Side-chain changes in a minibinder against UPF0102 protein QN062_02035

The target is UPF0102 protein QN062_02035: MNTQLAARTKNASNPLPDELLEPGLSPRSLGILGESYAEQWLTCRGWTILDRNWHTRYGELDIIATDTEGVIVFVEVKTRRNHRFGHPHEAVDFRKRRNLRRAGSQWLFDRTHCVTHNGVRFDVIGISVLGKTVYVNHVRSAF

The starting binder has 64 residues: MLVGKILSKKERDELLDIFFDPHDDTYERVESFLKSSGGSDKKTKRITRKVMITFVSMMKPLLQ

Folding the sequences together gives this model.
Amino acid sequence: MNTQLAARTKNASNPLPDELLEPGLSPRSLGILGESYAEQWLTCRGWTILDRNWHTRYGELDIIATDTEGVIVFVEVKTRRNHRFGHPHEAVDFRKRRNLRRAGSQWLFDRTHCVTHNGVRFDVIGISVLGKTVYVNHVRSAF
Amino acid sequence: MLVGKILSKKERDELLDIFFDPHDDTYERVESFLKSSGGSDKKTKRITRKVMITFVSMMKPLLQ
């Protein structure tokens, strides 16, 4: 897994927020803050955010962005405070893979999205909060 | 994408159904569908090519 320690090596010109470190965050708040953290993490790396939290009957697309190569990337964000729960990695199960790919196609074909692309990819960003450290694991082509 | 601007909502849903029930003739099904939705023969071929590039990107990991 390609794990990055972005929080420990913060760029002085583009600091990442530390709100994820607040004690007592509800699971819902943790997830919302994790998605915001992932968005800023991607933006700091030159990505352009096209959409967030786009809902369909097949599921929700967390982040829709273009990478620096012009690829449209659908990013699932998984945020956790403890590595002991859930899948050992940032896996997306088979049924969810199919549903999210259908949602992504629906996003691309939506009348209001005037986009061209050099390819399409589905990534996972795992955000782990351990003590006072935030770890980012960006898994390219995860599903 | 351009295809989303020329198709109705129902037609976009039908295109997605073709995408997510693939067969050996998926290219022909997409091309035939887009022809029935109007446009010149040349424009249809260009749009079909772009749609098929998107299809491959969307379906490749599911077919492995």

All structures and effects here are computed rather than measured, with each outcome drawn from a comparison of predicted interfaces.

Mutant 1. Ile53Phe, in the binder's fourth helix, is predicted to improve binding greatly over the starting design. Isoleucine has no consistent partner there, whereas phenylalanine lies against the target loop of His117, Asn118 and Gly119. A flat ring probably suits this spot because glycine leaves the target's backbone exposed. The gain comes even though binder Ser57 loses a backbone hydrogen bond to target Arg101 and binder Met58 leaves target Phe74. This mutant becomes the incumbent, the design on which further changes are made.

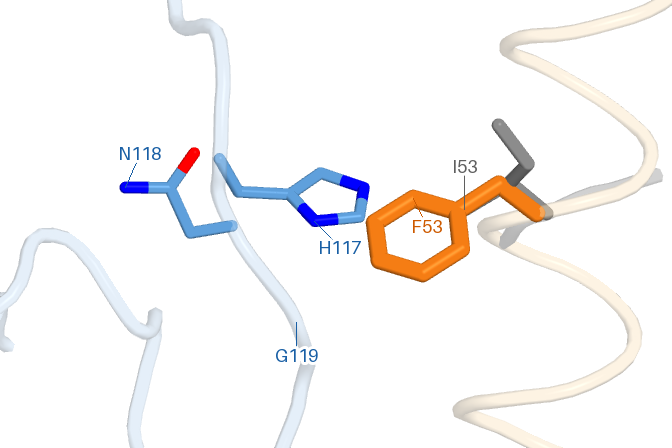
Ile53Phe, with the old side chain in gray, the new one in orange, and target His117, Asn118 and Gly119 in blue. Each close-up shows one of several predicted models, with close polar atoms joined by dashes; the text goes by what most predictions agree on, which may be fewer bonds.

Mutant 2. Leu16Pro in the second helix and Leu62Val in the fourth are together predicted to impair binding severely. In the incumbent, Leu16 rests on target Ser105, Gln106 and Phe109, and Leu62 on target Arg98 and Arg101. The mutant cannot be placed reliably on the target. Proline lacks the amide hydrogen that a helix needs, making it the natural suspect, but the two changes cannot be judged separately. Neither is kept.

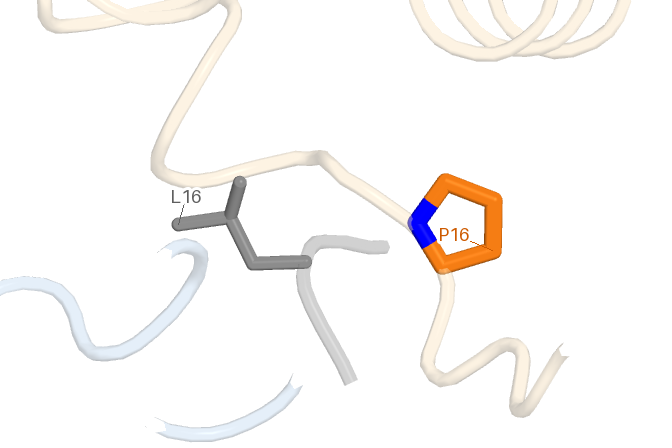
Leu16Pro, with the old binder laid onto the new pose and no target residue near enough to draw.

Mutant 3. Gly4Asp, in the first helix, is predicted to impair binding by a wide margin. The glycine only grazes target Phe109 and Arg111, and with aspartate the binder's position becomes uncertain. A nearby arginine might seem to invite an acid, but there may be too little room for a side chain. Gly4 stays.

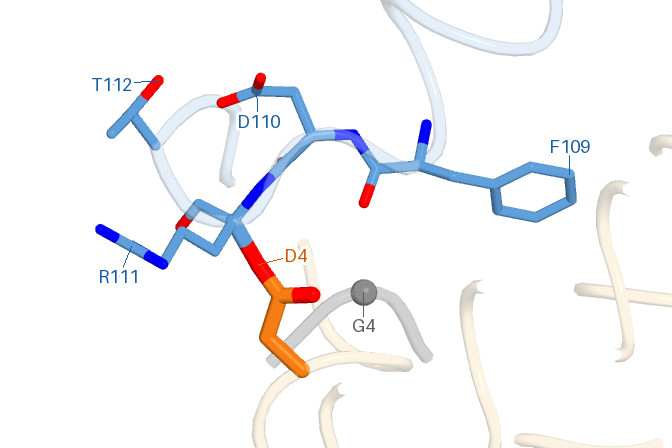
Gly4Asp beside target Phe109, Asp110, Arg111 and Thr112.

Mutant 4. With Phe53Leu, predicted binding is greatly impaired. The ring that covers target His117, Asn118 and Gly119 is gone, and no dependable arrangement emerges. Leucine and isoleucine both fall well short of phenylalanine here, which suggests that the loop wants a broad aromatic face and that hydrophobicity alone is insufficient. The incumbent keeps Phe53.

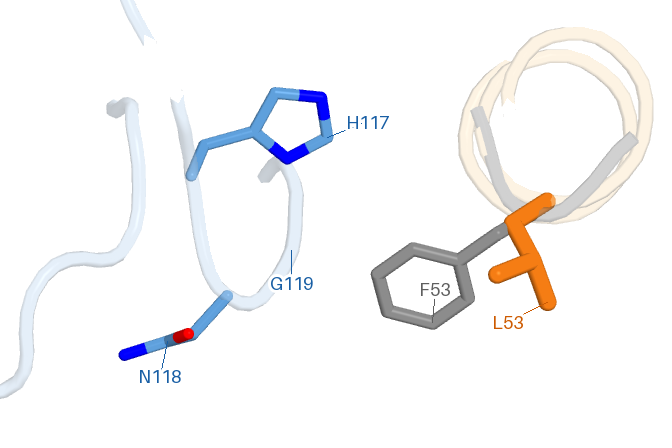
Phe53Leu with target His117, Asn118 and Gly119.

Mutant 5. Next door on the fourth helix, Thr54Asn is predicted to impair binding strongly. Threonine hydrogen-bonds to target His117, while the asparagine complex is too uncertain to assign contacts. Asparagine can also form hydrogen bonds, but its polar atoms sit farther from the backbone and it has no methyl group, so the geometry may no longer match. Thr54 remains.

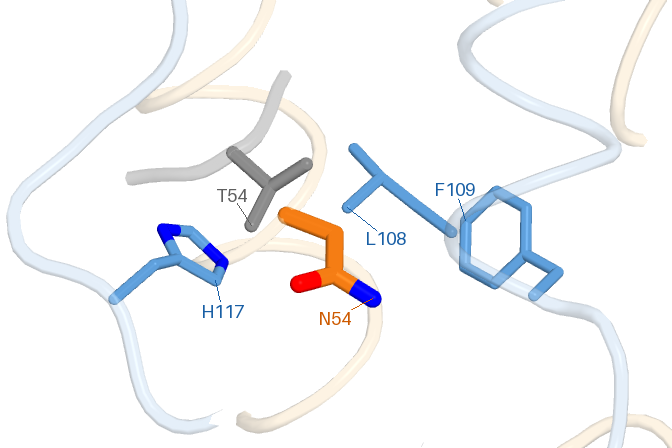
Thr54Asn near target Leu108, Phe109 and His117.

Mutant 6. The pair Leu16Asn and Ser57Ala is predicted to impair binding greatly. Asn16 makes a hydrogen bond to the backbone of target Arg102 but gives up leucine's packing against target Ser105, Gln106 and Phe109. Ala57, in the fourth helix, still touches target Val120 but lacks serine's hydrogen bond to its backbone. Binder Leu62 also slips off target Arg98. One polar bond is plausibly poor compensation for the lost packing, although either change could be responsible. Both are dropped.

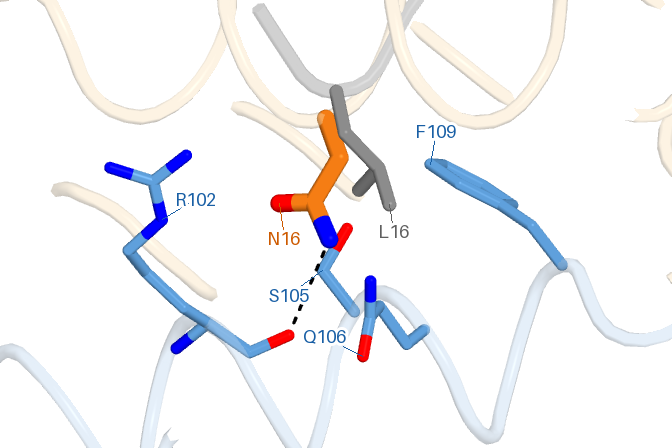
Leu16Asn with target Arg102, Ser105, Gln106 and Phe109.

Mutant 7. Leu16Phe, made alone, sharply impairs predicted binding. Leucine fits against target Ser105, Gln106 and Phe109, whereas phenylalanine leaves the binder without a trustworthy placement. Two helices meet here, and a rigid ring may be too bulky to fit between them. The incumbent stands.

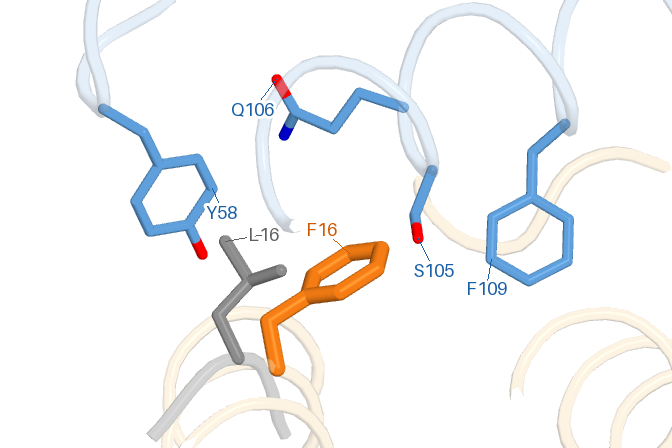
Leu16Phe, with the old binder overlaid on the new pose, near target Tyr58, Ser105, Gln106 and Phe109.

Mutant 8. Leu16Ile is predicted to improve binding. Isoleucine retains the contacts with target Ser105, Gln106 and Phe109 and adds one with Arg102, while binder Arg12 gains a hydrogen bond to the backbone of target Phe109. Leucine and isoleucine are isomers, so the benefit probably comes from shape: branching nearer the backbone may fit the same volume more snugly against the target helix. The new incumbent carries Ile16 and Phe53.

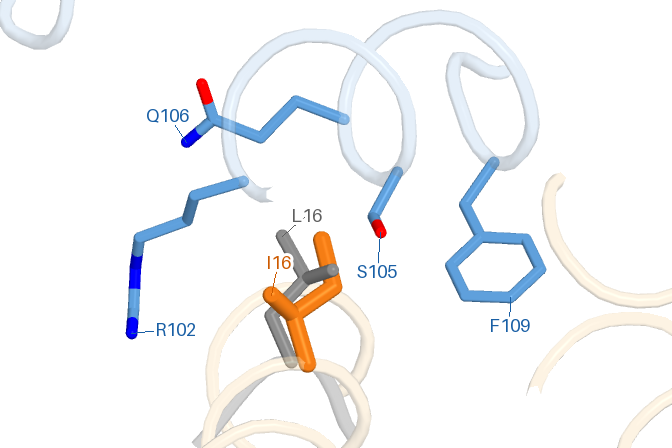
Leu16Ile against target Arg102, Ser105, Gln106 and Phe109.

Mutant 9. Pro61Lys, late in the fourth helix, is predicted to impair binding heavily. Proline leans on target Arg101, and the lysine version has no well-defined bound position. Placing a positive charge next to arginine could be repulsive, and losing proline's rigidity could also alter the end of the helix. Pro61 is retained.

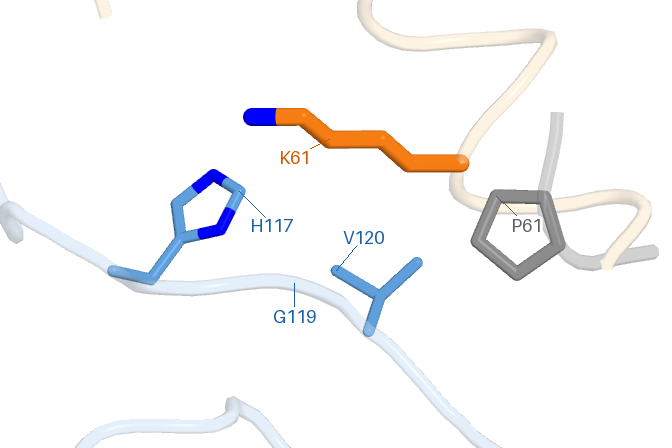
Pro61Lys, with the old binder superimposed on the new pose, near target His117, Gly119 and Val120.

Mutant 10. For Met58His, also in the fourth helix, the prediction is greatly impaired binding. Methionine nestles among target Arg101, Gly104, Ser105, Val120 and Phe122, and its backbone hydrogen-bonds to Arg101. Histidine yields no reliable complex. Its shorter, polar ring presumably cannot follow this partly hydrophobic surface as a flexible chain does. Met58 stays.

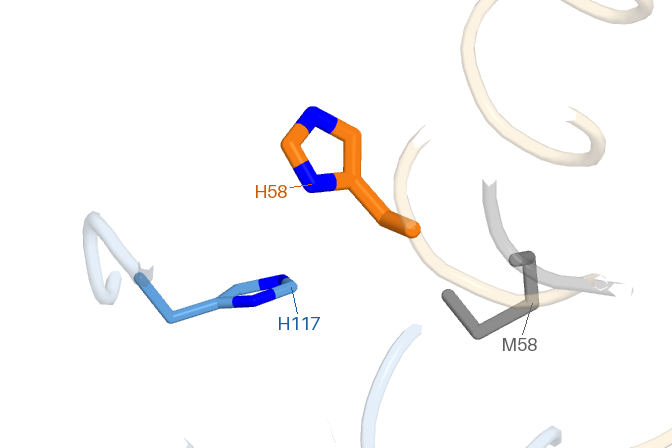
Met58His and target His117, with the old binder laid onto the new pose.

Mutant 11. In the second helix, Arg12Phe is predicted to impair binding severely. Arginine lies against target Phe109 and hydrogen-bonds to its backbone, despite being close to the positive charge of target Arg111. Phenylalanine removes that like-charge pairing, yet the docking becomes uncertain. Arginine's reach and hydrogen bonding may be worth more than any repulsion costs. The change is discarded.

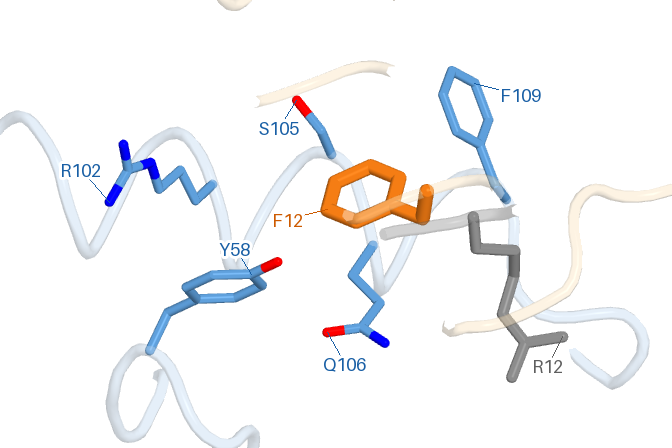
Arg12Phe, with the old binder overlaid on the new pose, near target Tyr58, Arg102, Ser105, Gln106 and Phe109.

Mutant 12. Ser57Phe leaves predicted binding essentially unchanged. Both residues touch target Gly119 and Val120. Phe57 adds a hydrogen bond from its backbone to target Arg101, but binder Phe53 loses contact with target Gly119. The two rings, one helical turn apart, may compete for the same surface, so that gain and loss cancel. The incumbent keeps Ser57.

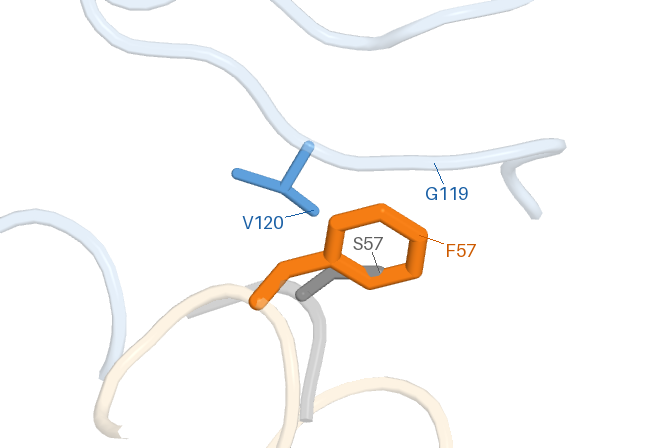
Ser57Phe beside target Gly119 and Val120.

Mutant 13. Arg12Glu is predicted to impair binding greatly. Reversing the charge could in principle attract target Arg111, but no credible bound arrangement results. Glutamate is shorter than arginine and, like phenylalanine, has no side-chain donor for the backbone of target Phe109. Both replacements suggest that arginine's hold on Phe109 matters more than the neighboring charge. Arg12 remains.

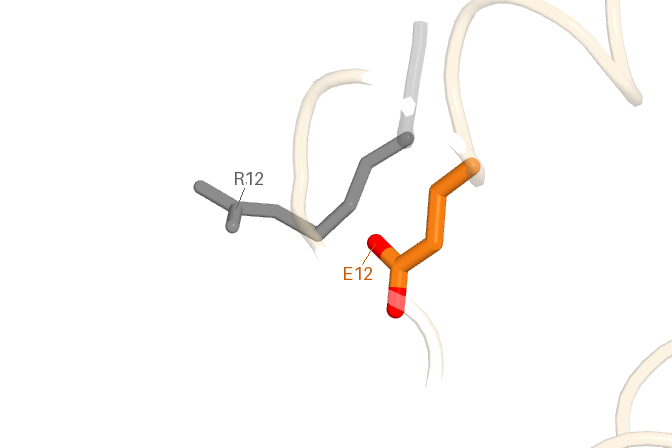
Arg12Glu, with the old binder superimposed on the new pose and no target residue within drawing distance.

Mutant 14. Gly4Tyr strongly impairs predicted binding. Where glycine just brushes target Phe109 and Arg111, tyrosine leaves the complex poorly defined. A small acid and a large aromatic have now fared alike, pointing to a need for glycine's tiny size or its backbone freedom. Gly4 is kept.

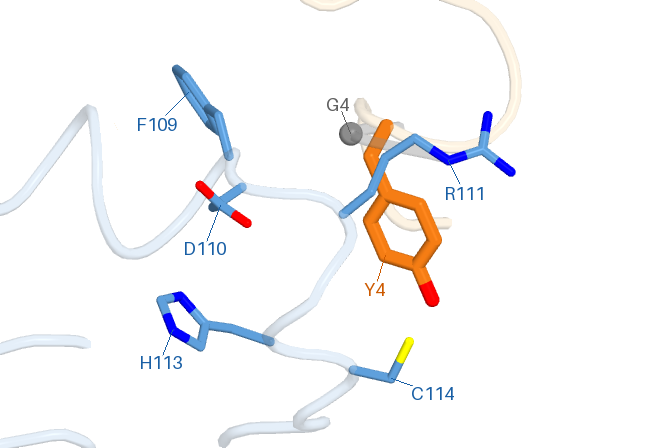
Gly4Tyr among target Phe109, Asp110, Arg111, His113 and Cys114.

Mutant 15. Together, Phe19Leu and Leu62Glu are predicted to improve binding. Leu19, in the second helix, touches target Phe109 as phenylalanine did. Leu62 rested on target Arg98 and Arg101, whereas Glu62 stays against Arg101 and forms salt bridges with both it and target Arg97. The surroundings shift too. Binder Lys5 hydrogen-bonds to the backbone of target Arg111, binder Met59 meets target Arg101, binder Pro61 moves from target Arg101 to Phe143, and binder Met58 leaves target Gly104 and Phe122. Charge pairing is an appealing explanation, but neither change is tested alone. Both enter the incumbent.

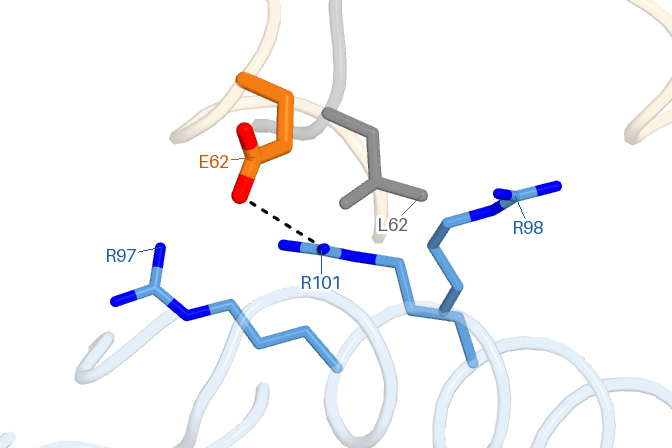
Leu62Glu with target Arg97, Arg98 and Arg101.

Mutant 16. Met58Trp combined with Pro61Leu is predicted to impair binding greatly. Tryptophan keeps methionine's packing on target Arg101 and Val120 and adds Phe74 and Phe122, but loses the backbone hydrogen bond to Arg101. Binder residue 61 trades target Phe143 for Arg101. Binder Thr54 now reaches target Val120, and binder Phe55 reaches target Ser105 and Leu108. Meanwhile binder Lys5, Phe53 and Ser57 lose their respective links to target Arg111, His117 and Gly119. The added bulk may lever the binder away from that loop, though the blame cannot be apportioned. Neither change is adopted.

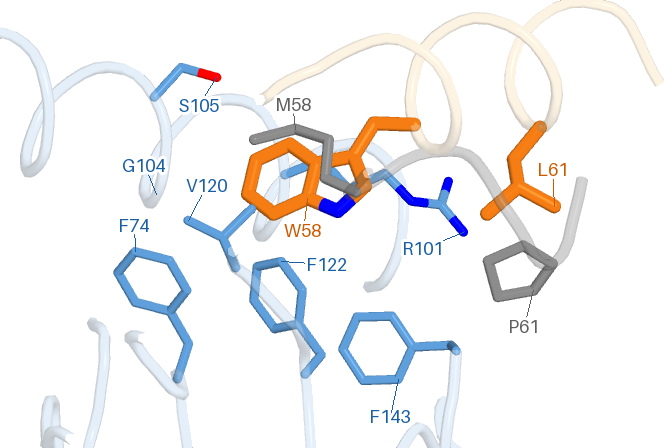
Met58Trp and Pro61Leu, with the old binder laid onto the new pose, among target residues including Phe74, Arg101, Val120, Phe122 and Phe143.

Mutant 17. His23Glu, in a binder loop, makes no appreciable difference to predicted binding. Neither residue has a lasting contact with the target. An added negative charge apparently does little for an arginine-rich site unless it is placed where it can pair. His23 stays.

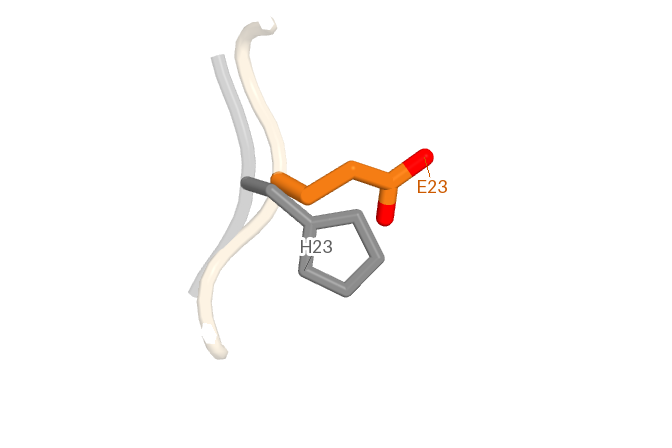
His23Glu, with no target residue close enough to show.

Mutant 18. Met58Leu with Glu62Leu is predicted to impair binding severely. Leu58 preserves the backbone hydrogen bond to target Arg101 and the packing on target Arg101 and Val120, and adds Ser105 and Phe122. Leu62 forfeits the salt bridges to target Arg97 and Arg101 and merely skims target Ser141, while binder Ser57 loses target Gly119. The missing salt bridges look the likelier cause, consistent with mutant 15, but a cost from Leu58 cannot be excluded. The incumbent holds.

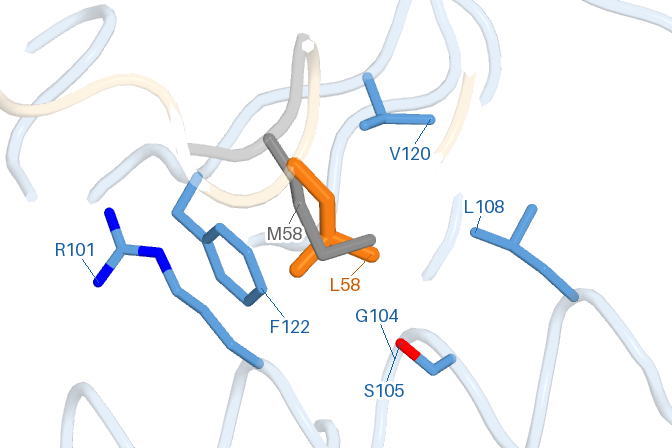
Met58Leu with target Arg101, Gly104, Ser105, Leu108, Val120 and Phe122.

Mutant 19. At the binder's amino terminus, Met1Ala is predicted to impair binding greatly. Methionine rests on target Phe109 and makes backbone-to-backbone hydrogen bonds with target Leu108 and His113, whereas alanine holds no stable contact. Binder Lys5 also loses its bond to target Arg111, and a new backbone bond between binder Gly4 and target Phe109 does not make up the difference. The methionine side chain probably anchors the terminus so that its backbone can pair with the target. Met1 is retained.

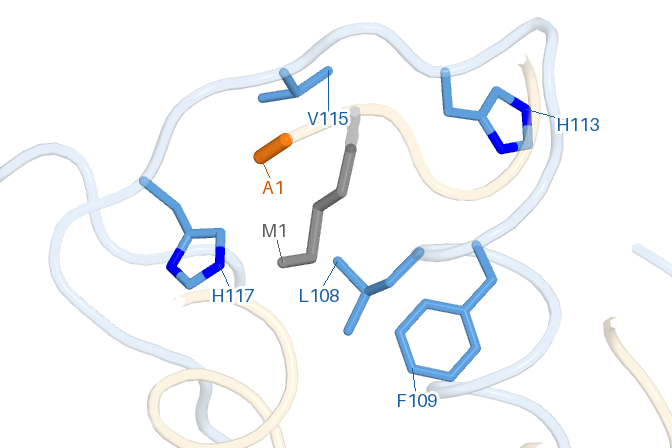
Met1Ala near target Leu108, Phe109, His113, Val115 and His117.

The best design overall is mutant 15, which carries Leu16Ile, Phe19Leu, Ile53Phe and Leu62Glu and is predicted to bind far better than the starting design.

Its sequence is: MLVGKILSKKERDELIDILFDPHDDTYERVESFLKSSGGSDKKTKRITRKVMFTFVSMMKPELQ

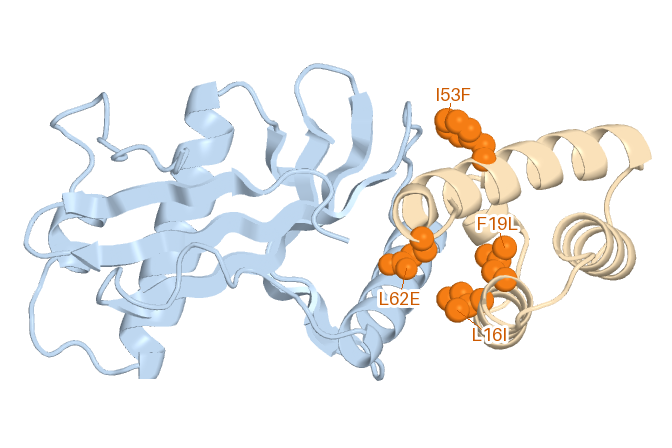
The whole final complex, with the target in pale blue, the binder in pale orange, and side chains that differ from the start as orange spheres.

The predictions favor a binder that engages three neighboring parts of this target. The first centers on target Phe109, which is surrounded by binder Met1, Val3, Arg12, Leu15, Ile16 and Leu19. Here they favor methionine at position 1, glycine at 4, arginine at 12 despite the like charge nearby, and a medium-sized aliphatic side chain at 16, with isoleucine ahead of leucine.

The second is the target stretch from His117 to Val120. An aromatic ring at binder position 53 gives the largest predicted gain, and threonine at 54 supplies a hydrogen bond to target His117. Binder position 57 accepts serine or phenylalanine about equally.

The third lies around target Arg97 and Arg101. The favored binder has a flexible methionine at 58, proline at 61 and a salt-bridging glutamate at 62, although the support for glutamate comes only from paired changes.

The predictions argue against adding a side chain at binder position 4, shortening Met1, replacing Arg12, putting a bulky ring at 16, removing the ring at 53, or introducing asparagine at 54, histidine at 58 or lysine at 61. Proline or asparagine at 16 and tryptophan or leucine at 58 are also suspect, though each appears only alongside another change. Additional contacts alone do not ensure better predicted binding, and the favored side chains seem to be those whose shape and charge match the patch they face.